# Minibinder interactions with a DUF6916 domain-containing protein from Azospirillaceae

Target sequence: MLDIVTRDMFFPHLDKKWVLEDGGGGYLELTLVKADPMHRTKIALVQRMPFLLIFRGPSDKIANEGTYNLSHPIVGTIEGVNVVPTMDLMDPDYPGARYYQVIFC

Starting binder: SLLLKLINILEQPEYYSLEDVEKYVQETVKREINSISKKEAKEIFSIVEGYYKDYPDEEIVKKVYEILKKLLKEKGLIN

Computed backbone of the complex, before any changes:
């Protein structure tokens, strides 16, 4: 599953709501704010152009670094996605928002 | 992982300010430096050094490199 995921699956759904789910019934609604190729990468490439996603989440609910299921109504569910909290984008419209990255290599 | 937290900044520095990057990288490296091995530190440093070699005039890339180098040397994880 993860090895066939491409940036084009995500790019049309910028600014749309995605859901992050753990195995214990917890979920977190995120907004996809970036879906960019990693043109500079120094990490060993596997079989596709690596890309990264940045999601914006609410200020009052946290996802710790870990493995989750990521879903969108049109794209479906992508299982086993490694999600890492990342640096705030400092968007003045979303003060205190929390940001998460997902990298597909 | 420490590398993954630095990669976003190195790949897309245009989204961040130098001041915010400096604070974030110092805090992040200091927090994680006690949980990485000497082998891991050398691998991460080699990768970050590659970004700096390719983009030496970008202040953010340079700052990430300089902070990582300084803190890894202080901890004895690189020479």
């Amino acid at each position: 599953m993860l090895d066939i995921v491409t940036r084009d699956m995500f790019f049309p759904h910028l600014d749309k709501k995605w859901v992050l789910e753990d195995g214990g019934g917890g979920y977190l609604e995120l907004t996809l704010v970036k879906a960019d190729p990693m043109h500079r990468t120094k990490i060993a490439l596997v079989q596709r152009m690596p890309f990264l996603l940045i999601f914006r989440g609410p200020s009052d609910k946290i996802a710790n670094e870990g493995t989750y299921n990521l879903s969108h109504p049109i794209v479906g569910t992508i299982e086993g996605v490694n999600v890492v909290p990342t640096m705030d984008l400092m968007d003045p419209d979303y003060p205190g928002a929390r940001y998460y990255q997902v990298i597909f290599c | 992982s420490l590398l993954l937290k630095l990669i976003n900044i190195l790949e897309q520095p245009e989204y961040y300010s130098l001041e915010d990057v400096e604070k974030y990288v110092q805090e992040t490296v200091k927090r994680e430096i006690n949980s990485i091995s000497k082998k891991e530190a050398k691998e991460i440093f080699s990768i970050v050094e590659g970004y700096y070699k390719d983009y030496p005039d970008e202040e953010i890339v340079k700052k990430v490199y300089e902070i990582l180098k300084k803190l890894l040397k202080e901890k004895g994880l690189i020479n």

All structures and outcomes described here are model predictions, not experimental results.

## Helix 2 and the target's R40 loop

The first mutant carried T28→Y in the binder's helix 2, where the threonine had no stable contact with the target. The predicted consequence was weakened binding, and the starting design remained the incumbent (the best design so far). The complex could not be modelled with confidence, leaving the cause unclear.

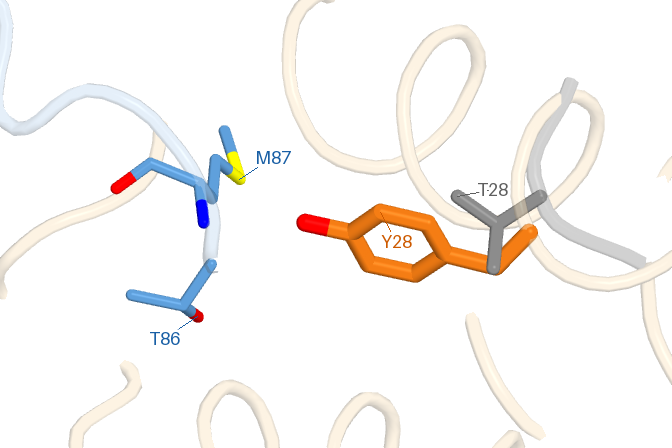
T28→Y laid onto the earlier design's pose near target T86 and M87, with the old side chain gray, the new one orange and target residues blue. In every panel, a dashed line is a polar contact in that particular model; the text counts only contacts that most of the models share.

E11→A/Y51→F/E58→Q changed residues that converged on one target loop. E11 had packed on target M38 and R40 and hydrogen-bonded to the backbone of R40 and T41. Y51 had lain along R40, T41 and K42, bonding to the K42 backbone, and E58 had formed a salt bridge with R40. With these swapped in, the design ended up a weaker predicted binder, with no reliable pose. Stripping so many polar interactions from one loop probably loosened it, though no single change could be blamed.

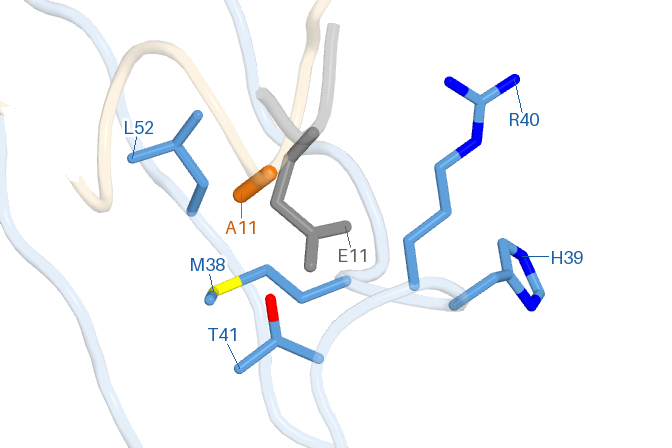
E11→A beside target M38, H39, R40, T41 and L52.

Y55→F removed the hydroxyl from a binder loop residue that packed on target R40. In the model, this mutant appeared to bind just as tightly as the incumbent, which was retained. F55 still lay against R40, and binder D54 gained packing on target K42. The hydroxyl seemed dispensable.

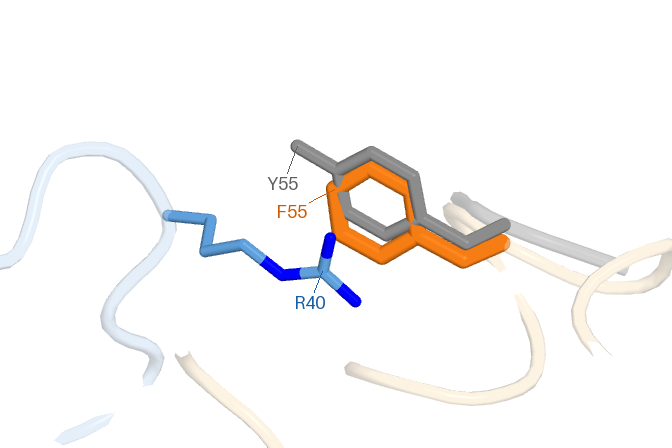
Y55→F beside target R40.

In L10→E/D20→F/G50→W, the binder's L10 had made a backbone hydrogen bond to target R40, D20 had packed on M87, and G50 had only grazed K42. The computed result was weaker binding. No dependable pose emerged. The large new rings might have crowded the interface, or the glutamate might have disturbed the binder's fold, but these effects could not be separated.

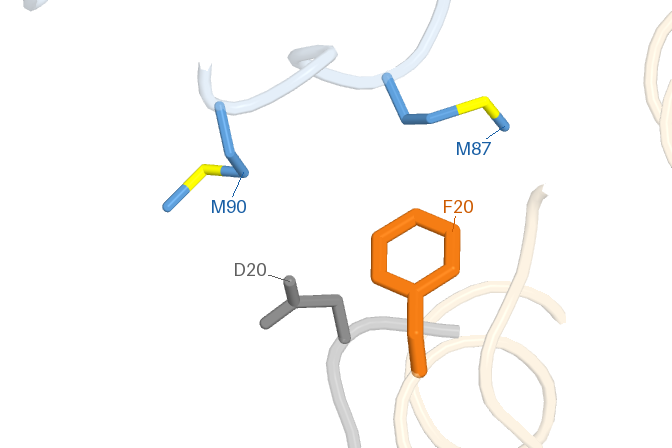
D20→F near target M87 and M90.

Y51→H shortened the helix 3 aromatic that had packed on target R40, T41 and K42 and bonded to the K42 backbone. The swap left a design expected to bind much like the incumbent, and it was not kept. H51 packed on R40 and T41 and hydrogen-bonded to T41. Binder I7 and E11 picked up contacts with T41, and E11 also with L52, while L10 lost its bond to R40 and D20 left M87. These gains and losses may have cancelled.

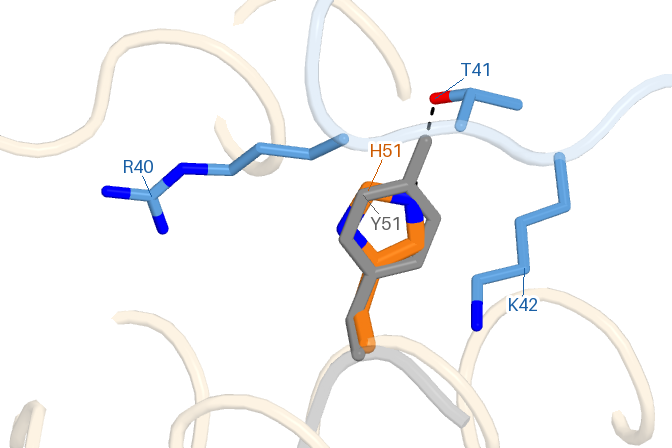
Y51→H beside target R40, T41 and K42.

## The binder's N-terminus and the interface rim

L4→S replaced a helix 1 leucine that packed on target V84 and hydrogen-bonded through its backbone to Q101. The mutant appeared to bind about as tightly in the prediction, so the incumbent stayed. S4 gave up the packing but kept the backbone bond, which suggested that the leucine side chain contributed little here.

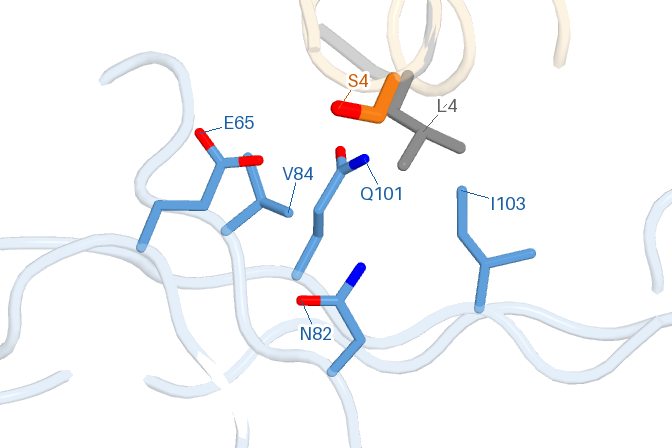
L4→S near target E65, N82, V84, Q101 and I103.

L4→F/L10→R/E58→K altered that same leucine, along with the binder residues that met target R40 through a backbone bond (L10) and a salt bridge (E58). Predicted binding was preserved, and the changes were not adopted. The binder, however, took a different pose: F4 packed on target E21, K58 packed on I74, and R10 had no lasting contact. Extra positive charge facing R40 may have discouraged the original arrangement, so the tie was no evidence that the original interface tolerated these changes.

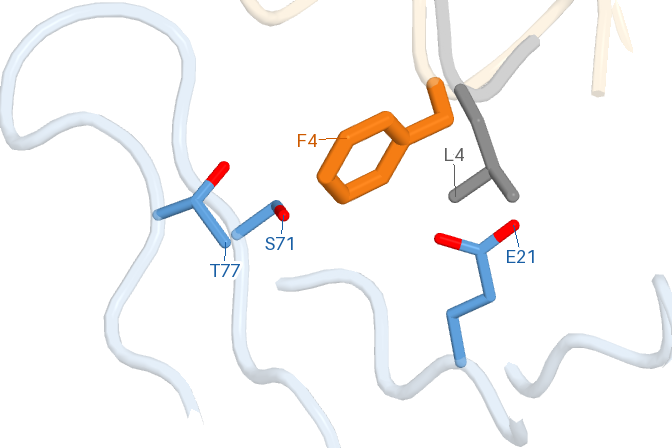
L4→F near target E21, S71 and T77, with the old binder laid onto the new pose.

Q26→K added a positive charge at a helix 2 position that had no regular contact with the target. The design ended up with computed binding like that of the incumbent, which held its place. K26 also stayed clear of the target, probably explaining the lack of effect. Binder E32 came close to the like-charged target E65, at no evident cost.

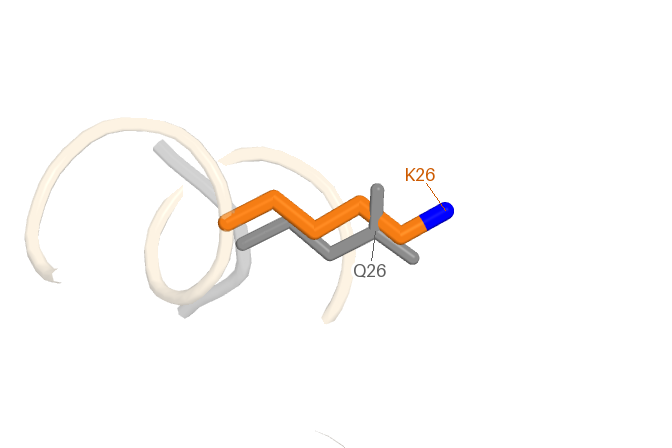
Q26→K, with no target residue close enough to be drawn.

Y55→Q exchanged the binder ring resting on target R40 for a flexible amide. The mutant appeared to bind just as tightly in the model and was set aside. Q55 both packed on R40 and hydrogen-bonded to it, and binder D54 gained packing on K42. Meanwhile, binder L10, P13 and E58 lost their contacts with R40. Position 55 evidently did not need a ring, perhaps because the new bond offset those losses.

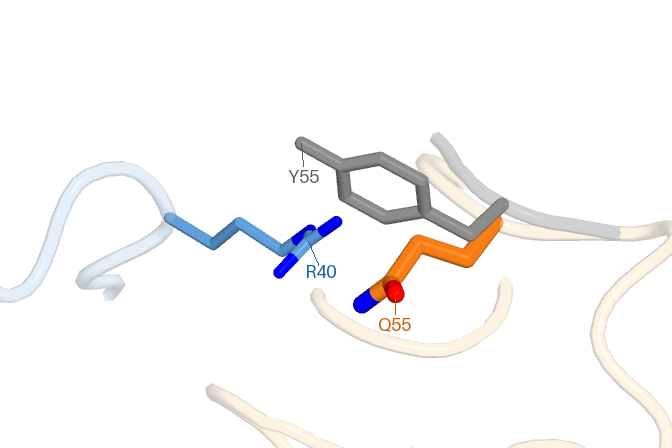
Y55→Q beside target R40.

## The surface around target M87

Y24→M replaced a helix 2 tyrosine that packed on target M87. The consequence was weakened binding in the prediction, and the binder could not be placed with confidence. Methionine sits well against aromatic rings, and a flexible chain probably offered M87 a poorer surface than the broad, rigid tyrosine.

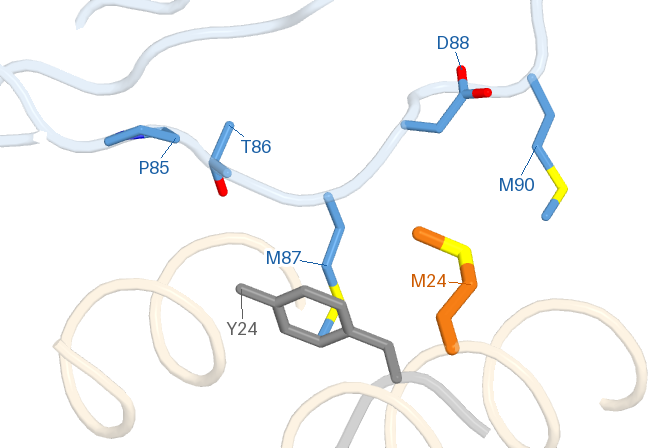
Y24→M near target P85, T86, M87, D88 and M90.

V21→D changed another helix 2 residue that lay against target M87. Swapping it in gave a weaker predicted binder without a trustworthy pose. Burying a carboxylate beside methionine would cost it its water without supplying a polar partner. Aspartate might also have destabilized the helix.

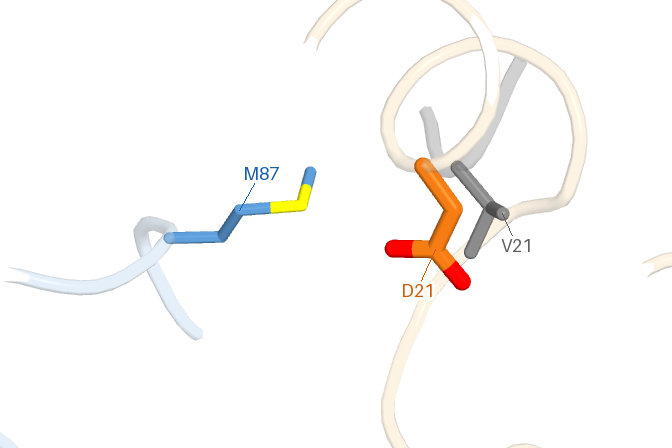
V21→D beside target M87.

K5→N/Y24→V/Y55→E touched separate patches. Binder K5 had formed a salt bridge with target E65 and packed on V84, Y24 had packed on M87, and Y55 on R40. In the model, the mutant appeared to bind less tightly, and its placement was uncertain. Losing the ring at 24 was a plausible contributor, given Y24→M, but the shorter residue at 5 or the acid at 55 could also have mattered.

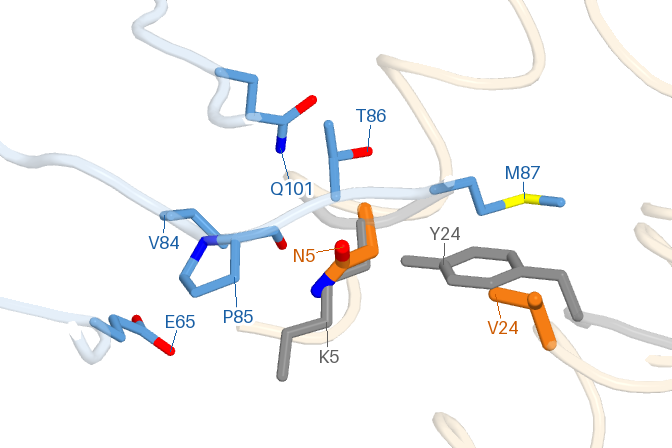
K5→N/Y24→V near target E65, V84, P85, T86, M87 and Q101.

## Helix 1 and its following loop against the target's strands

K5→Y put an aromatic residue in place of the binder lysine that paired with target E65 and packed on V84. The predicted consequence was strengthened binding, and this mutant became the incumbent. Y5 hydrogen-bonded to E65 and still packed on V84. Binder Q12 also traded its hydrogen bond to target D36 for one to the P37 backbone. Tyrosine probably gave the valine a better nonpolar surface while still offering the glutamate a donor, so the salt bridge was not essential.

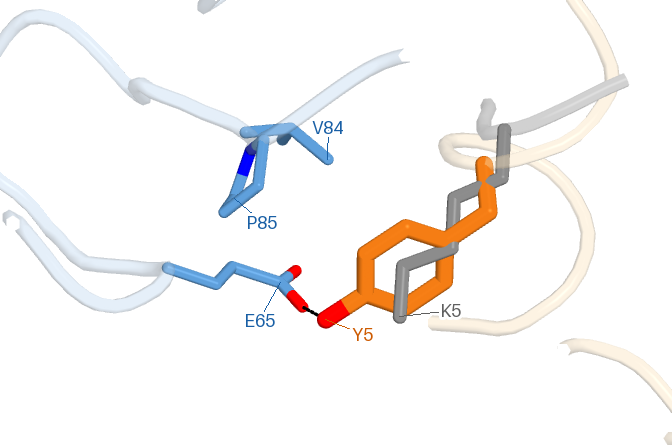
K5→Y beside target E65, V84 and P85.

N8→L, made on the Y5 design, replaced a helix 1 asparagine that packed on target L52 and hydrogen-bonded to T86. The design ended up a far weaker predicted binder, with no credible pose, and was dropped. Leucine is close to asparagine in size, but its side chain cannot hydrogen-bond. It probably left the target's polar groups covered and unpaired, a cost that the nearby nonpolar L52 could not offset.

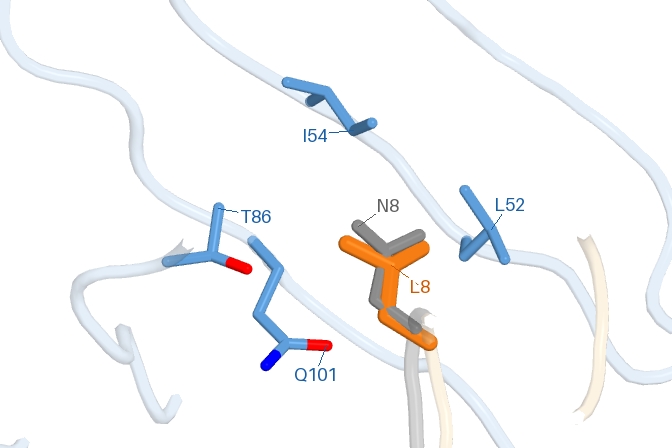
N8→L among target L52, I54, T86 and Q101.

L4→D/I7→V/Y51→H came next. In the incumbent, L4 packed on target V84 and made its backbone bond to Q101, I7 only brushed M38, Q101 and I103, and Y51 packed on R40. The mutant appeared to bind less tightly in the prediction, and no pose was well supported. Y51→H alone had been neutral in the starting design, so suspicion fell on the charge at 4, beside nonpolar V84, or the smaller residue at 7. Neither was tested alone.

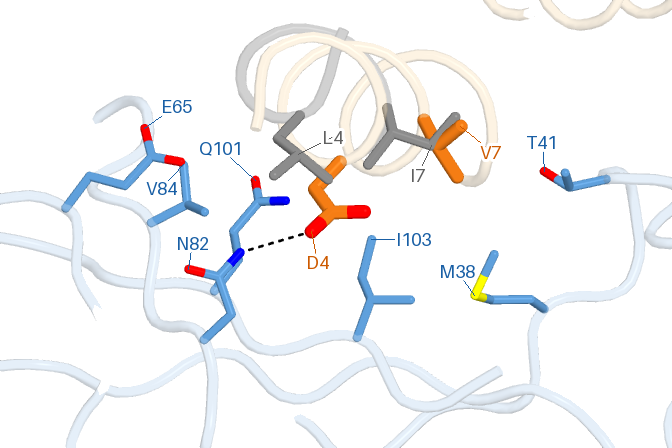
L4→D/I7→V near target M38, T41, E65, N82, V84, Q101 and I103.

Q12→F changed the binder loop residue just after helix 1, which packed on target D36 and hydrogen-bonded to the P37 backbone. The computed result was greatly strengthened binding, making the Y5/F12 design the incumbent. F12 packed on D36, P37, M38 and L52. Binder N8 gained a hydrogen bond to Q101, and Y15 gained packing on I54 and L89. The ring probably filled a largely nonpolar patch that glutamine had covered poorly, and may have helped seat its neighbours.

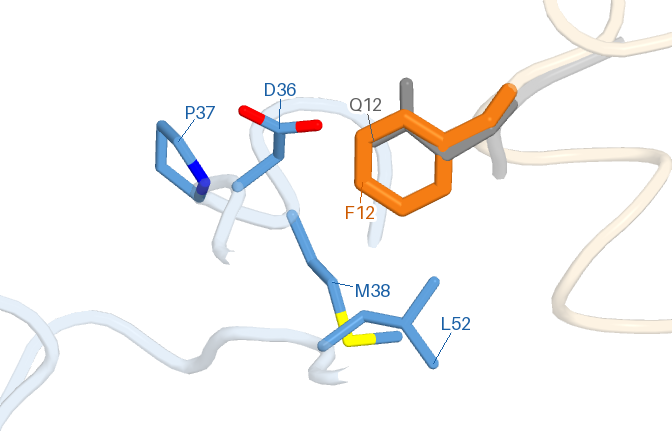
Q12→F among target D36, P37, M38 and L52.

## The flanks at target K42, E65 and M90

G50→S added a small side chain in the binder's helix 3, where glycine had no persistent target contact. The swap left a design expected to bind like the incumbent, and it was not carried forward. S50 only skimmed target K42, and binder E11 lost its packing on T41. The serine apparently fitted but added little.

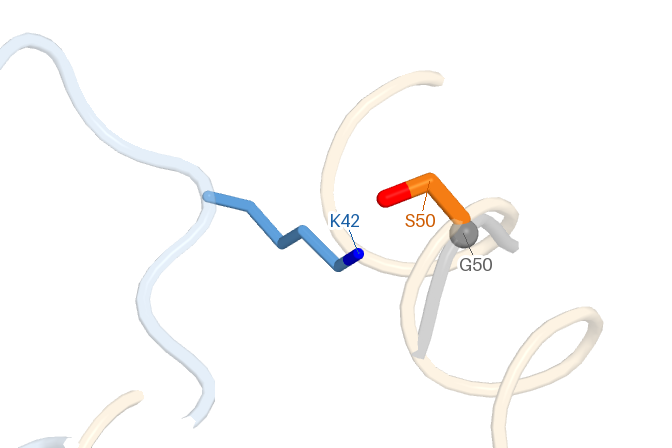
G50→S near target K42.

D20→Q/T28→Y/G50→S was also built on the Y5/F12 design, in which D20 lightly touched target M87 and M90, while T28 and G50 made no consistent contact. With these changes, the binder appeared to bind more tightly in the model and became the incumbent. Q20 hydrogen-bonded to the target's D88 backbone and packed on M90, Y28 hydrogen-bonded to E65, and S50 packed on K42. Binder L4 and I7 gained packing on I103, and N8 on Q101. In exchange, Y5 lost its bond to E65, F12 its packing on P37, and Y15 its packing on L89.

Glutamine's longer reach and hydrogen-bond donor may have suited the D88 backbone better than aspartate, but the gain could not be assigned to one change. G50→S alone had been neutral. T28→Y alone had weakened the starting design's predicted binding, so its effect may have depended on the residues around it.

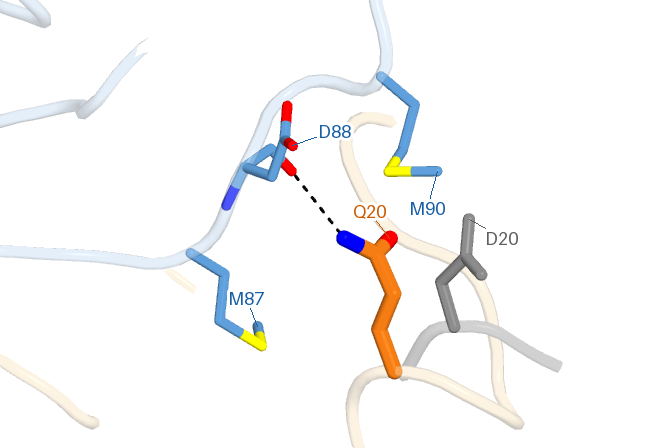
D20→Q beside target M87, D88 and M90.

## The interface as a whole

The best design carried K5→Y/Q12→F/D20→Q/T28→Y/G50→S. It was predicted to bind far more strongly than the starting design, with a confidently modelled interface.

Final binder: SLLLYLINILEFPEYYSLEQVEKYVQEYVKREINSISKKEAKEIFSIVESYYKDYPDEEIVKKVYEILKKLLKEKGLIN

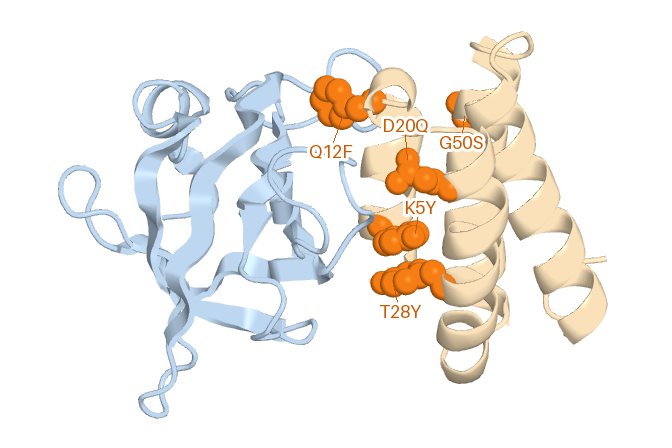
The whole final complex, with the target pale blue, the binder pale orange and side chains that differ from the start shown as orange spheres.

The predictions favored aromatic packing around a polar centre. The clearest preferences were for phenylalanine at binder position 12, against target M38 and L52, and tyrosine at 5, over V84. Between them, they favored keeping asparagine at 8, hydrogen-bonded to T86 and Q101. Target M87 was best served by nonpolar surfaces, supplied in the final design by binder I9, Y16, Y24 and V25. Glutamine at 20 and tyrosine at 28 offered donors to the target's D88 backbone and E65, although they were favored only as part of a combination with S50.

At the target's R40 loop, the models supported keeping binder E11 for backbone hydrogen bonds, and D54 and E58 for salt bridges to K42 and R40, though none was tested alone. Binder positions 4, 26, 50, 51 and 55 each accepted at least one substitution with little predicted effect. The predictions argued against leucine at 8, an acid at 21, losing the ring at 24, and removing the polar groups at 11, 51 and 58 together.